# Designing a minibinder against a MarR family regulator

One glutamate stands out on this target, a DNA-binding MarR family transcriptional regulator from the Terrabacteria group. It hydrogen-bonds to the backbone near the start of a 74-residue minibinder, whose first two helices cover the surface beyond it. Every structure and binding outcome here comes from computation, and none from measurement.

Target sequence: MAHPRWLDEEQQRTWRAYLAATRLVFERVERQMQSDSGMPQAYYEILVRLSEAPEHTLRMSLLATSSLSSRSRVSHAVARMEESGWIRRRSCPTDRRGQLAELTDEGMRVLREAAPGHATTVQEVLFDGLSPGQQAALLDVGEALVAHLSTGRTWPADDDSGSCPDDDAPGAEGCPDDSATG

Starting binder: SFHNYGKQIALILARAVLRYARKIIEENGHLSPRDRRRIERMLRFLIKLARQYGVEDDEKLREVFNEIEEILSQ

Structure prediction before any mutation:
Amino acid sequence: MAHPRWLDEEQQRTWRAYLAATRLVFERVERQMQSDSGMPQAYYEILVRLSEAPEHTLRMSLLATSSLSSRSRVSHAVARMEESGWIRRRSCPTDRRGQLAELTDEGMRVLREAAPGHATTVQEVLFDGLSPGQQAALLDVGEALVAHLSTGRTWPADDDSGSCPDDDAPGAEGCPDDSATG
Amino acid sequence: SFHNYGKQIALILARAVLRYARKIIEENGHLSPRDRRRIERMLRFLIKLARQYGVEDDEKLREVFNEIEEILSQ
């Protein structure tokens, strides 16, 4: 039978410190957003992503990937935010399976009201507790872990890559788009 | 902009693809056809992500894209 690769003593210490630190930081950030702005942190992050996109609009698949979150969790959040009037969903004109999420004026207003408190909280719970050298190390470690874990994620297929591909309707009088010859 | 999240996440993901490609080259000496196709799909997605966020012309992001393309041309 294959043996598990148990953590050694230093790996266990590192893992427990990381686990405790992330739980404390994210709990405080989540509590502040809920208490001060009445929304989950995940909703705030979606508002930010949309506000930075042209036309304040992103394809749902791109929103999920850029949020480093599952499509189902993003879709669920967007549905709730649409009920609140913060986001409007619509179908992609040339891809019936594709959906676009668009930030509304009300969503932008809510974001602007929430942003200062969020920024203050992140400063207080994370950066105020770290030296400049520790902040640089955190960035390096964070980027390394994102690289390691992102290459194991499912990347969108070509029909989810932000283009509006033809459906599976051969002979449809739509776009006869096929790959251009190289 | 509020926090430059679109630019920053695009940079993080692009650097992740570059690191992944470099690790394969370091370990195997080349990209297999399967690895090449996967990296090409990732790059196409990142270019479209950058366009969707309006940061396609960002200098840092273009530098990373160029480095990935150089690896793919080998």
């Amino acid at each position: 039978m294959a043996h598990p690769r148990w953590l050694d003593e230093e790996q266990q210490r590192t893992w427990r410190a990381y686990l405790a630190a992330t739980r404390l930081v994210f709990e405080r950030v989540e509590r502040q957003m809920q208490s001060d702005s009445g929304m989950p942190q995940a909703y705030y992050e979606i508002l930010v992503r949309l506000s930075e996109a042209p036309e304040h609009t992103l394809r749902m698949s791109l929103l999920a990937t850029s949020s480093l979150s599952s499509r189902s969790r993003v879709s669920h959040a967007v549905a709730r935010m649409e009920e609140s009037g913060w986001i409007r969903r619509r179908s992609c004109p040339t891809d019936r399976r594709g959906q676009l999420a668009e930030l509304t004026d009300e969503g932008m207003r809510v974001l602007r009201e929430a942003a200062p408190g969020h920024a203050t909280t992140v400063q207080e719970v994370l950066f105020d507790g770290l030296s400049p050298g520790q902040q640089a190390a955190l960035l390096d470690v964070g980027e390394a872990l994102v690289a390691h874990l992102s290459t194991g994620r499912t990347w969108p297929a070509d029909d989810d890559s932000g283009s509006c591909p033809d459906d599976d309707a051969p002979g449809a009088e739509g776009c006869p788009d096929d790959s251009a010859t190289g | 902009s509020f926090h430059n999240y679109g630019k920053q996440i695009a940079l993080i993901l692009a650097r992740a693809v570059l690191r992944y490609a470099r690790k394969i080259i370091e370990e195997n000496g080349h990209l297999s056809p399967r690895d090449r196709r996967r990296i090409e799909r990732m790059l196409r997605f990142l270019i479209k992500l950058a366009r969707q966020y309006g940061v396609e012309d960002d200098e840092k992001l273009r530098e990373v894209f160029n480095e990935i393309e150089e690896i793919l041309s080998q």

That glutamate is the target's Glu52. Each variant changes the binder and is compared with the baseline, the best design so far.

1. If tyrosine 5 to glutamine, arginine 38 to leucine and arginine 44 to leucine go into the binder, is the complex more or less stable? Less stable, the prediction says. In the baseline, Tyr5 rests against the target's Val48 and Arg49, Arg38 hydrogen-bonds to its Thr151 backbone, and Arg44 pairs with its Asp158. The variant cannot be placed reliably, so the costly change is unknown.

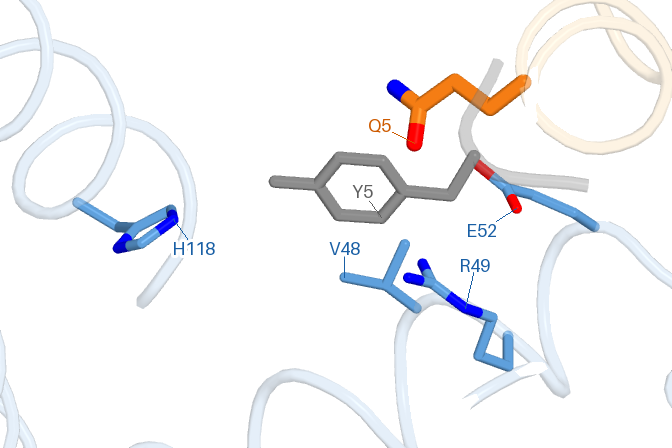
Tyrosine 5 to glutamine, with the old side chain gray, the new one orange, and target Val48, Arg49 and Glu52 blue. These views use one predicted model apiece and draw its polar contacts as dashes; only those that persist from model to model count as bonds in the text.

2. Do histidine 3 to phenylalanine and isoleucine 12 to valine reduce binding? No, predicted binding increases, and this becomes the baseline. In the binder's opening loop, Phe3 keeps the backbone bond to target Glu52 and adds packing against it, Val48, Leu111 and Ala115. Position 12 still touches target Val146. A greasy ring plausibly suits that largely nonpolar patch, though neither change is tested alone.

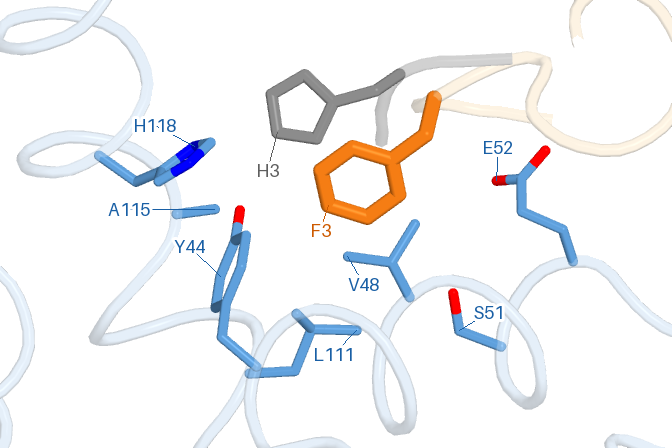
Histidine 3 to phenylalanine, with target Val48, Glu52, Leu111 and Ala115.

3. If we introduce arginine 44 to tyrosine, should the binder improve? No, expect a decline. Arginine on the second helix forms a salt bridge with target Asp158, while tyrosine finds no lasting partner. Losing the charge pair is the likely cost.

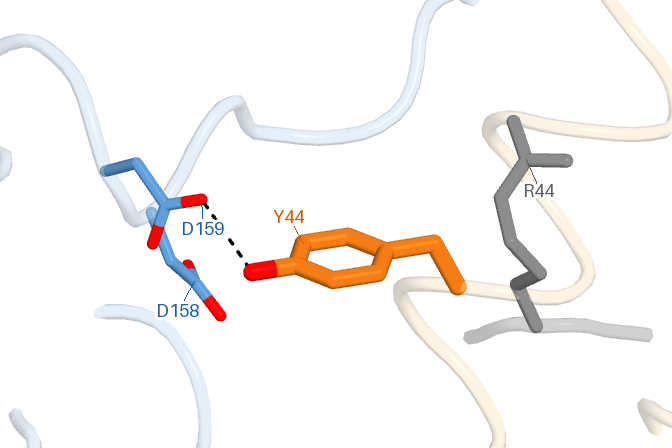
Arginine 44 to tyrosine, with target Asp158 and Asp159.

4. Is the effect on affinity of phenylalanine 3 to histidine, aspartate 35 to glutamate and glutamate 40 to arginine positive, negative or null? Negative, as modelled. His3 gives up the nonpolar patch and only grazes target Glu52, and the binder shifts. Positions 35 and 40 have no steady hold on the target before or after, so suspicion falls on the lost phenylalanine.

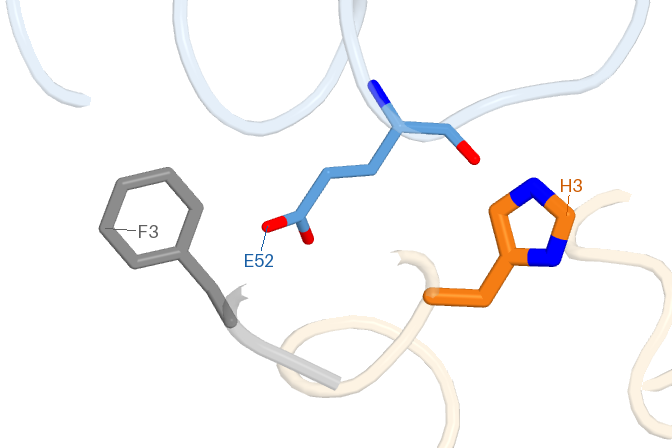
Phenylalanine 3 to histidine near target Glu52, with the old binder overlaid on the new pose.

5. Does the binder do better with phenylalanine 3 to histidine and methionine 42 to leucine? No, it is predicted to bind worse. The changes replace both the loop's hydrophobic ring and a methionine lying against target Thr151 and Trp155. No dependable arrangement emerges to show new contacts.

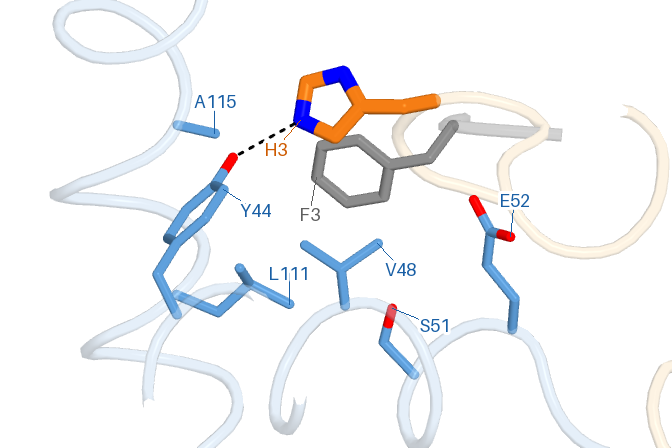
Phenylalanine 3 to histidine, with target Val48, Glu52, Leu111 and Ala115.

6. With methionine 42 to glutamine, is the complex more or less stable? It is computed to be more stable, and the change joins the baseline. Glutamine on the second helix keeps methionine's packing against target Thr151 and Trp155, reaches Pro156, and hydrogen-bonds to the backbone of Thr151 and Trp155. Its amide seems well suited to the backbone groups available where a target helix gives way to a loop.

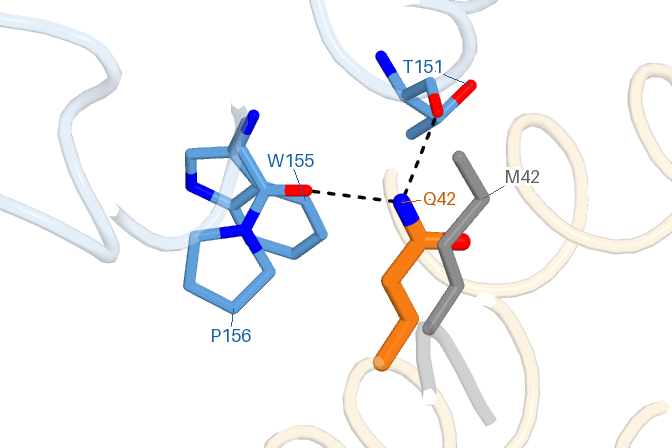
Methionine 42 to glutamine, with target Thr151, Trp155 and Pro156.

7. Do arginine 34 to lysine and isoleucine 39 to valine reduce binding? Yes, predicted binding falls. Neither second-helix position holds the target in either form, so direct contacts do not explain it. The binder's Gln42 does lose its bond to target Trp155, which may reflect an indirect effect.

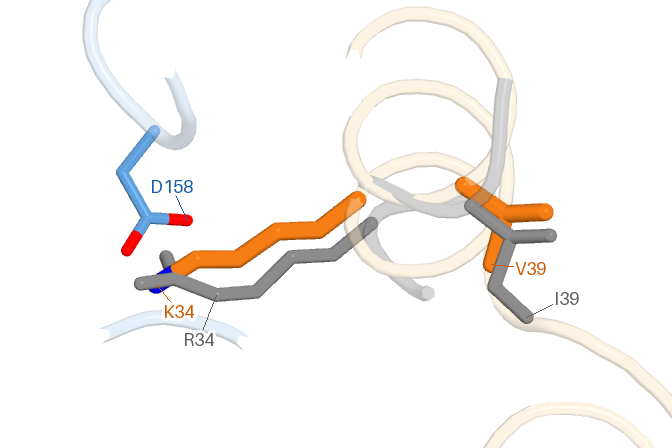
Arginine 34 to lysine and isoleucine 39 to valine, with target Asp158.

8. Should we expect improvement from valine 12 to arginine, leucine 13 to isoleucine and arginine 15 to tyrosine? No, expect a steep decline. On the baseline's first helix, Val12 skims target Glu143, Arg15 forms a salt bridge with it, and Leu13 meets target Leu68 and Trp155. Lost charge pairing and altered packing could both matter, but the variant's placement is too uncertain to tell.

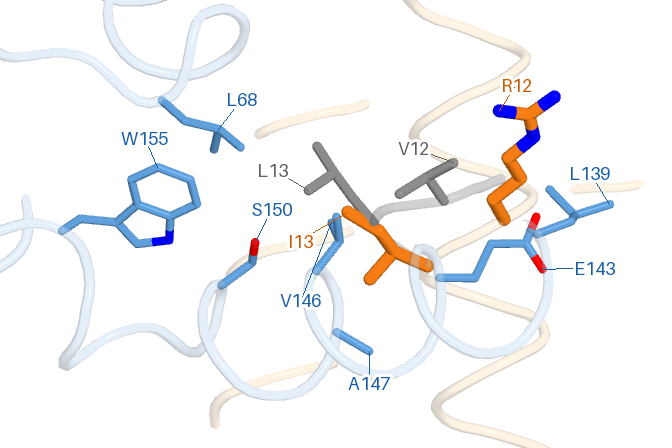
Leucine 13 to isoleucine and valine 12 to arginine, with target Leu68, Glu143, Val146 and Trp155.

9. Is the effect of glycine 6 to glutamine positive, negative or null? Strongly negative for predicted affinity. Glycine hardly meets target Glu52, whereas glutamine packs against it and brings hydrogen bonds to it and the target's Arg49 backbone. However, the binder's Phe2 and Phe3 lose their backbone bonds to Glu52. A side chain this early in the first helix may crowd the neighboring loop.

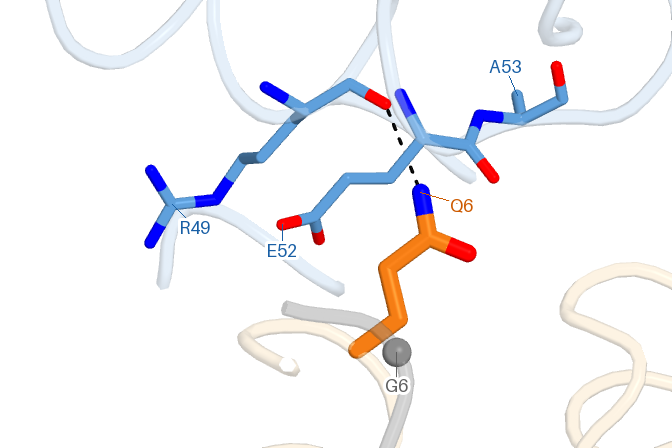
Glycine 6 to glutamine, with target Arg49, Glu52 and Ala53.

10. Does the binder bind better with isoleucine 9 to methionine, isoleucine 25 to valine and glutamine 52 to valine? Yes, far better in the prediction, and all three enter the baseline. Ile9 only brushes target Ser66, while the longer, flexible Met9 reaches target Leu68. The binder's Val52 lies against target Leu62, as glutamine does, and position 25 stays off the interface. Better hydrophobic packing is a reasonable guess, but the credit cannot be divided.

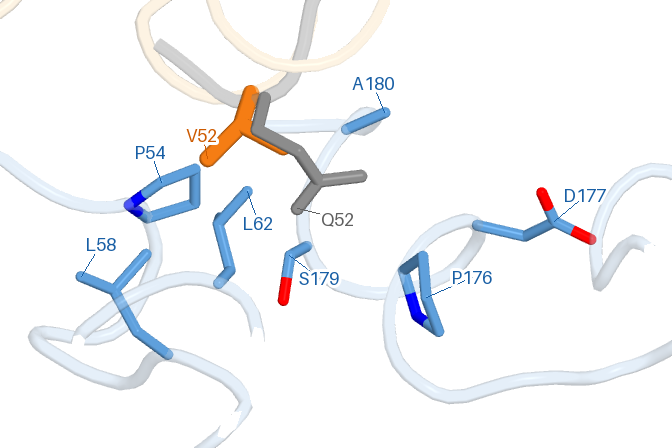
Glutamine 52 to valine, with target Pro54, Leu58 and Leu62.

11. If valine 12 to tyrosine and glutamine 42 to tyrosine go in, is the complex more or less stable? Much less stable, as computed. Tyr12 gains packing against target Glu143 and Val146, but Tyr42 keeps only a contact with target Trp155. The loss of glutamine's bonds to the target backbone probably outweighs any gain.

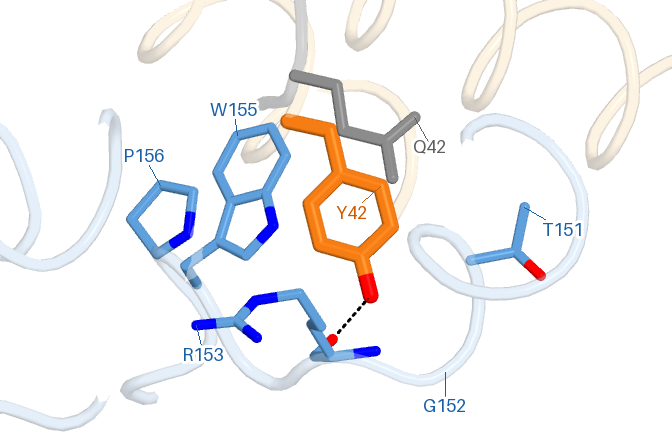
Glutamine 42 to tyrosine, with target Thr151, Trp155 and Pro156.

12. Do serine 1 to glutamine and glutamine 42 to leucine reduce binding? Yes, modelled binding drops sharply. Gln1 loses serine's hydrogen bond to target Glu52. Leu42 still touches target Trp155, but its side chain cannot hydrogen-bond. Both ends of the site lose polar contacts, and either loss could be responsible.

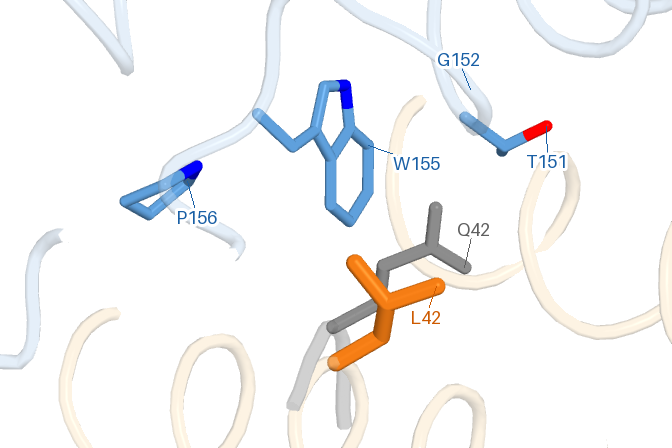
Glutamine 42 to leucine, with target Thr151, Trp155 and Pro156.

13. If we introduce leucine 13 to aspartate, tyrosine 20 to arginine and leucine 49 to isoleucine, should the binder improve? No, expect a large decline. In the baseline, Leu13 contacts the target's Leu68 and Trp155, Tyr20 its Gly152, and Leu49 its Ser66. A charge in Leu13's greasy surroundings is a likely problem, though there is no trustworthy structure to check.

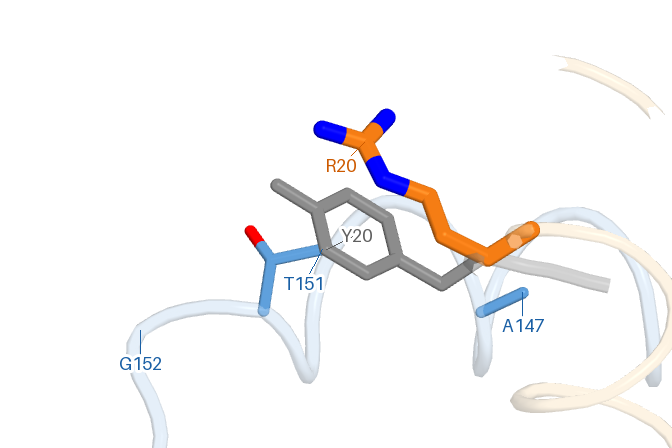
Tyrosine 20 to arginine, with target Ala147, Thr151 and Gly152.

14. Is the effect of valine 52 to threonine positive, negative or null? Null: predicted affinity is about the same, and the baseline keeps valine. Both side chains sit against target Leu62, and their similar branched shapes probably explain the tolerance.

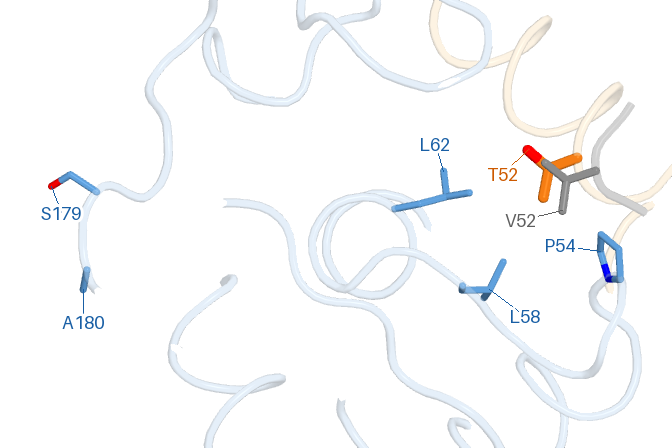
Valine 52 to threonine, with target Pro54, Leu58 and Leu62.

15. Is binding better with tyrosine 53 to leucine? No, it is predicted to be worse. Tyrosine on the second helix hydrogen-bonds to the target's Arg49 backbone and presses against its Glu52, Ala53 and Leu58. Leucine makes only glancing contacts, presumably because it lacks the ring's reach and the hydroxyl.

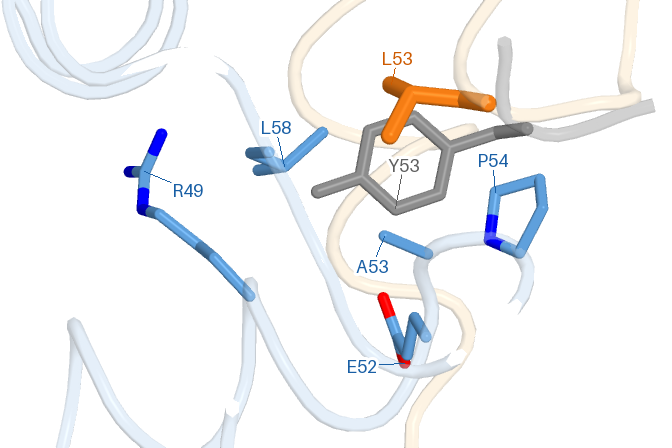
Tyrosine 53 to leucine, with target Arg49, Glu52, Ala53 and Leu58.

16. With leucine 13 to isoleucine, arginine 19 to histidine and lysine 48 to alanine, is the complex more or less stable? Far less stable, by prediction. Ile13 loses target Leu68, His19 lacks arginine's salt bridge to target Asp140, and Ala48 drops a faint contact with target Asp167. The binder also shifts, loosening its Gln42 contacts, so no single cause stands out.

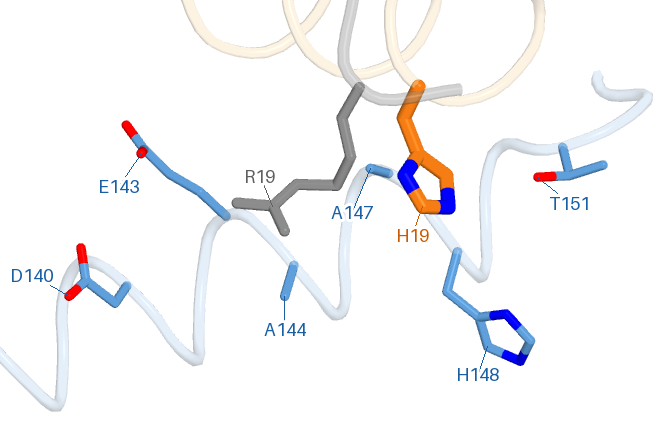
Arginine 19 to histidine, with target Asp140, Ala144 and Ala147.

The best design overall is variant 10, predicted to bind far better than the start, with a confidently modelled interface. It carries Phe3, Met9, Val12, Val25, Gln42 and Val52.

Final binder: SFFNYGKQMALVLARAVLRYARKIVEENGHLSPRDRRRIERQLRFLIKLARVYGVEDDEKLREVFNEIEEILSQ

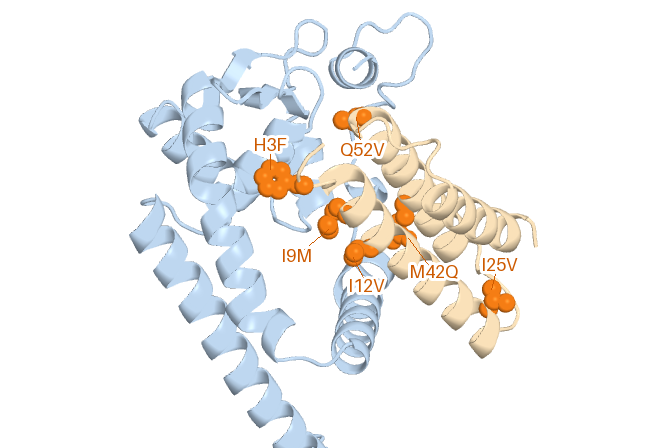
The final complex, with the target pale blue, the binder pale orange and side chains that differ from the start as orange spheres.

The predictions favor a binder whose opening loop offers its backbone to target Glu52, with phenylalanine at position 3 covering the nonpolar patch alongside. Single changes give the clearest preferences: glycine over glutamine at binder position 6, and side chains that both pack and hydrogen-bond to the target backbone, namely glutamine at 42 and tyrosine at 53.

Between these anchors, the favored surface is hydrophobic. The binder's Met9, Leu13, Phe45 and Leu46 together cover target Leu62, Leu68 and Trp155, while binder position 52 accepts valine or threonine. Arginines at binder positions 15 and 19 pair with target Glu143 and Asp140. Arginine also beats tyrosine at 44, although its salt bridge is absent from the final interface.

The predictions argue against crowding the opening loop or giving up the amide at 42 and, less certainly, against putting a charge at 13 or removing the paired arginines. New contacts can come at the expense of existing ones, so judge each change across the whole interface.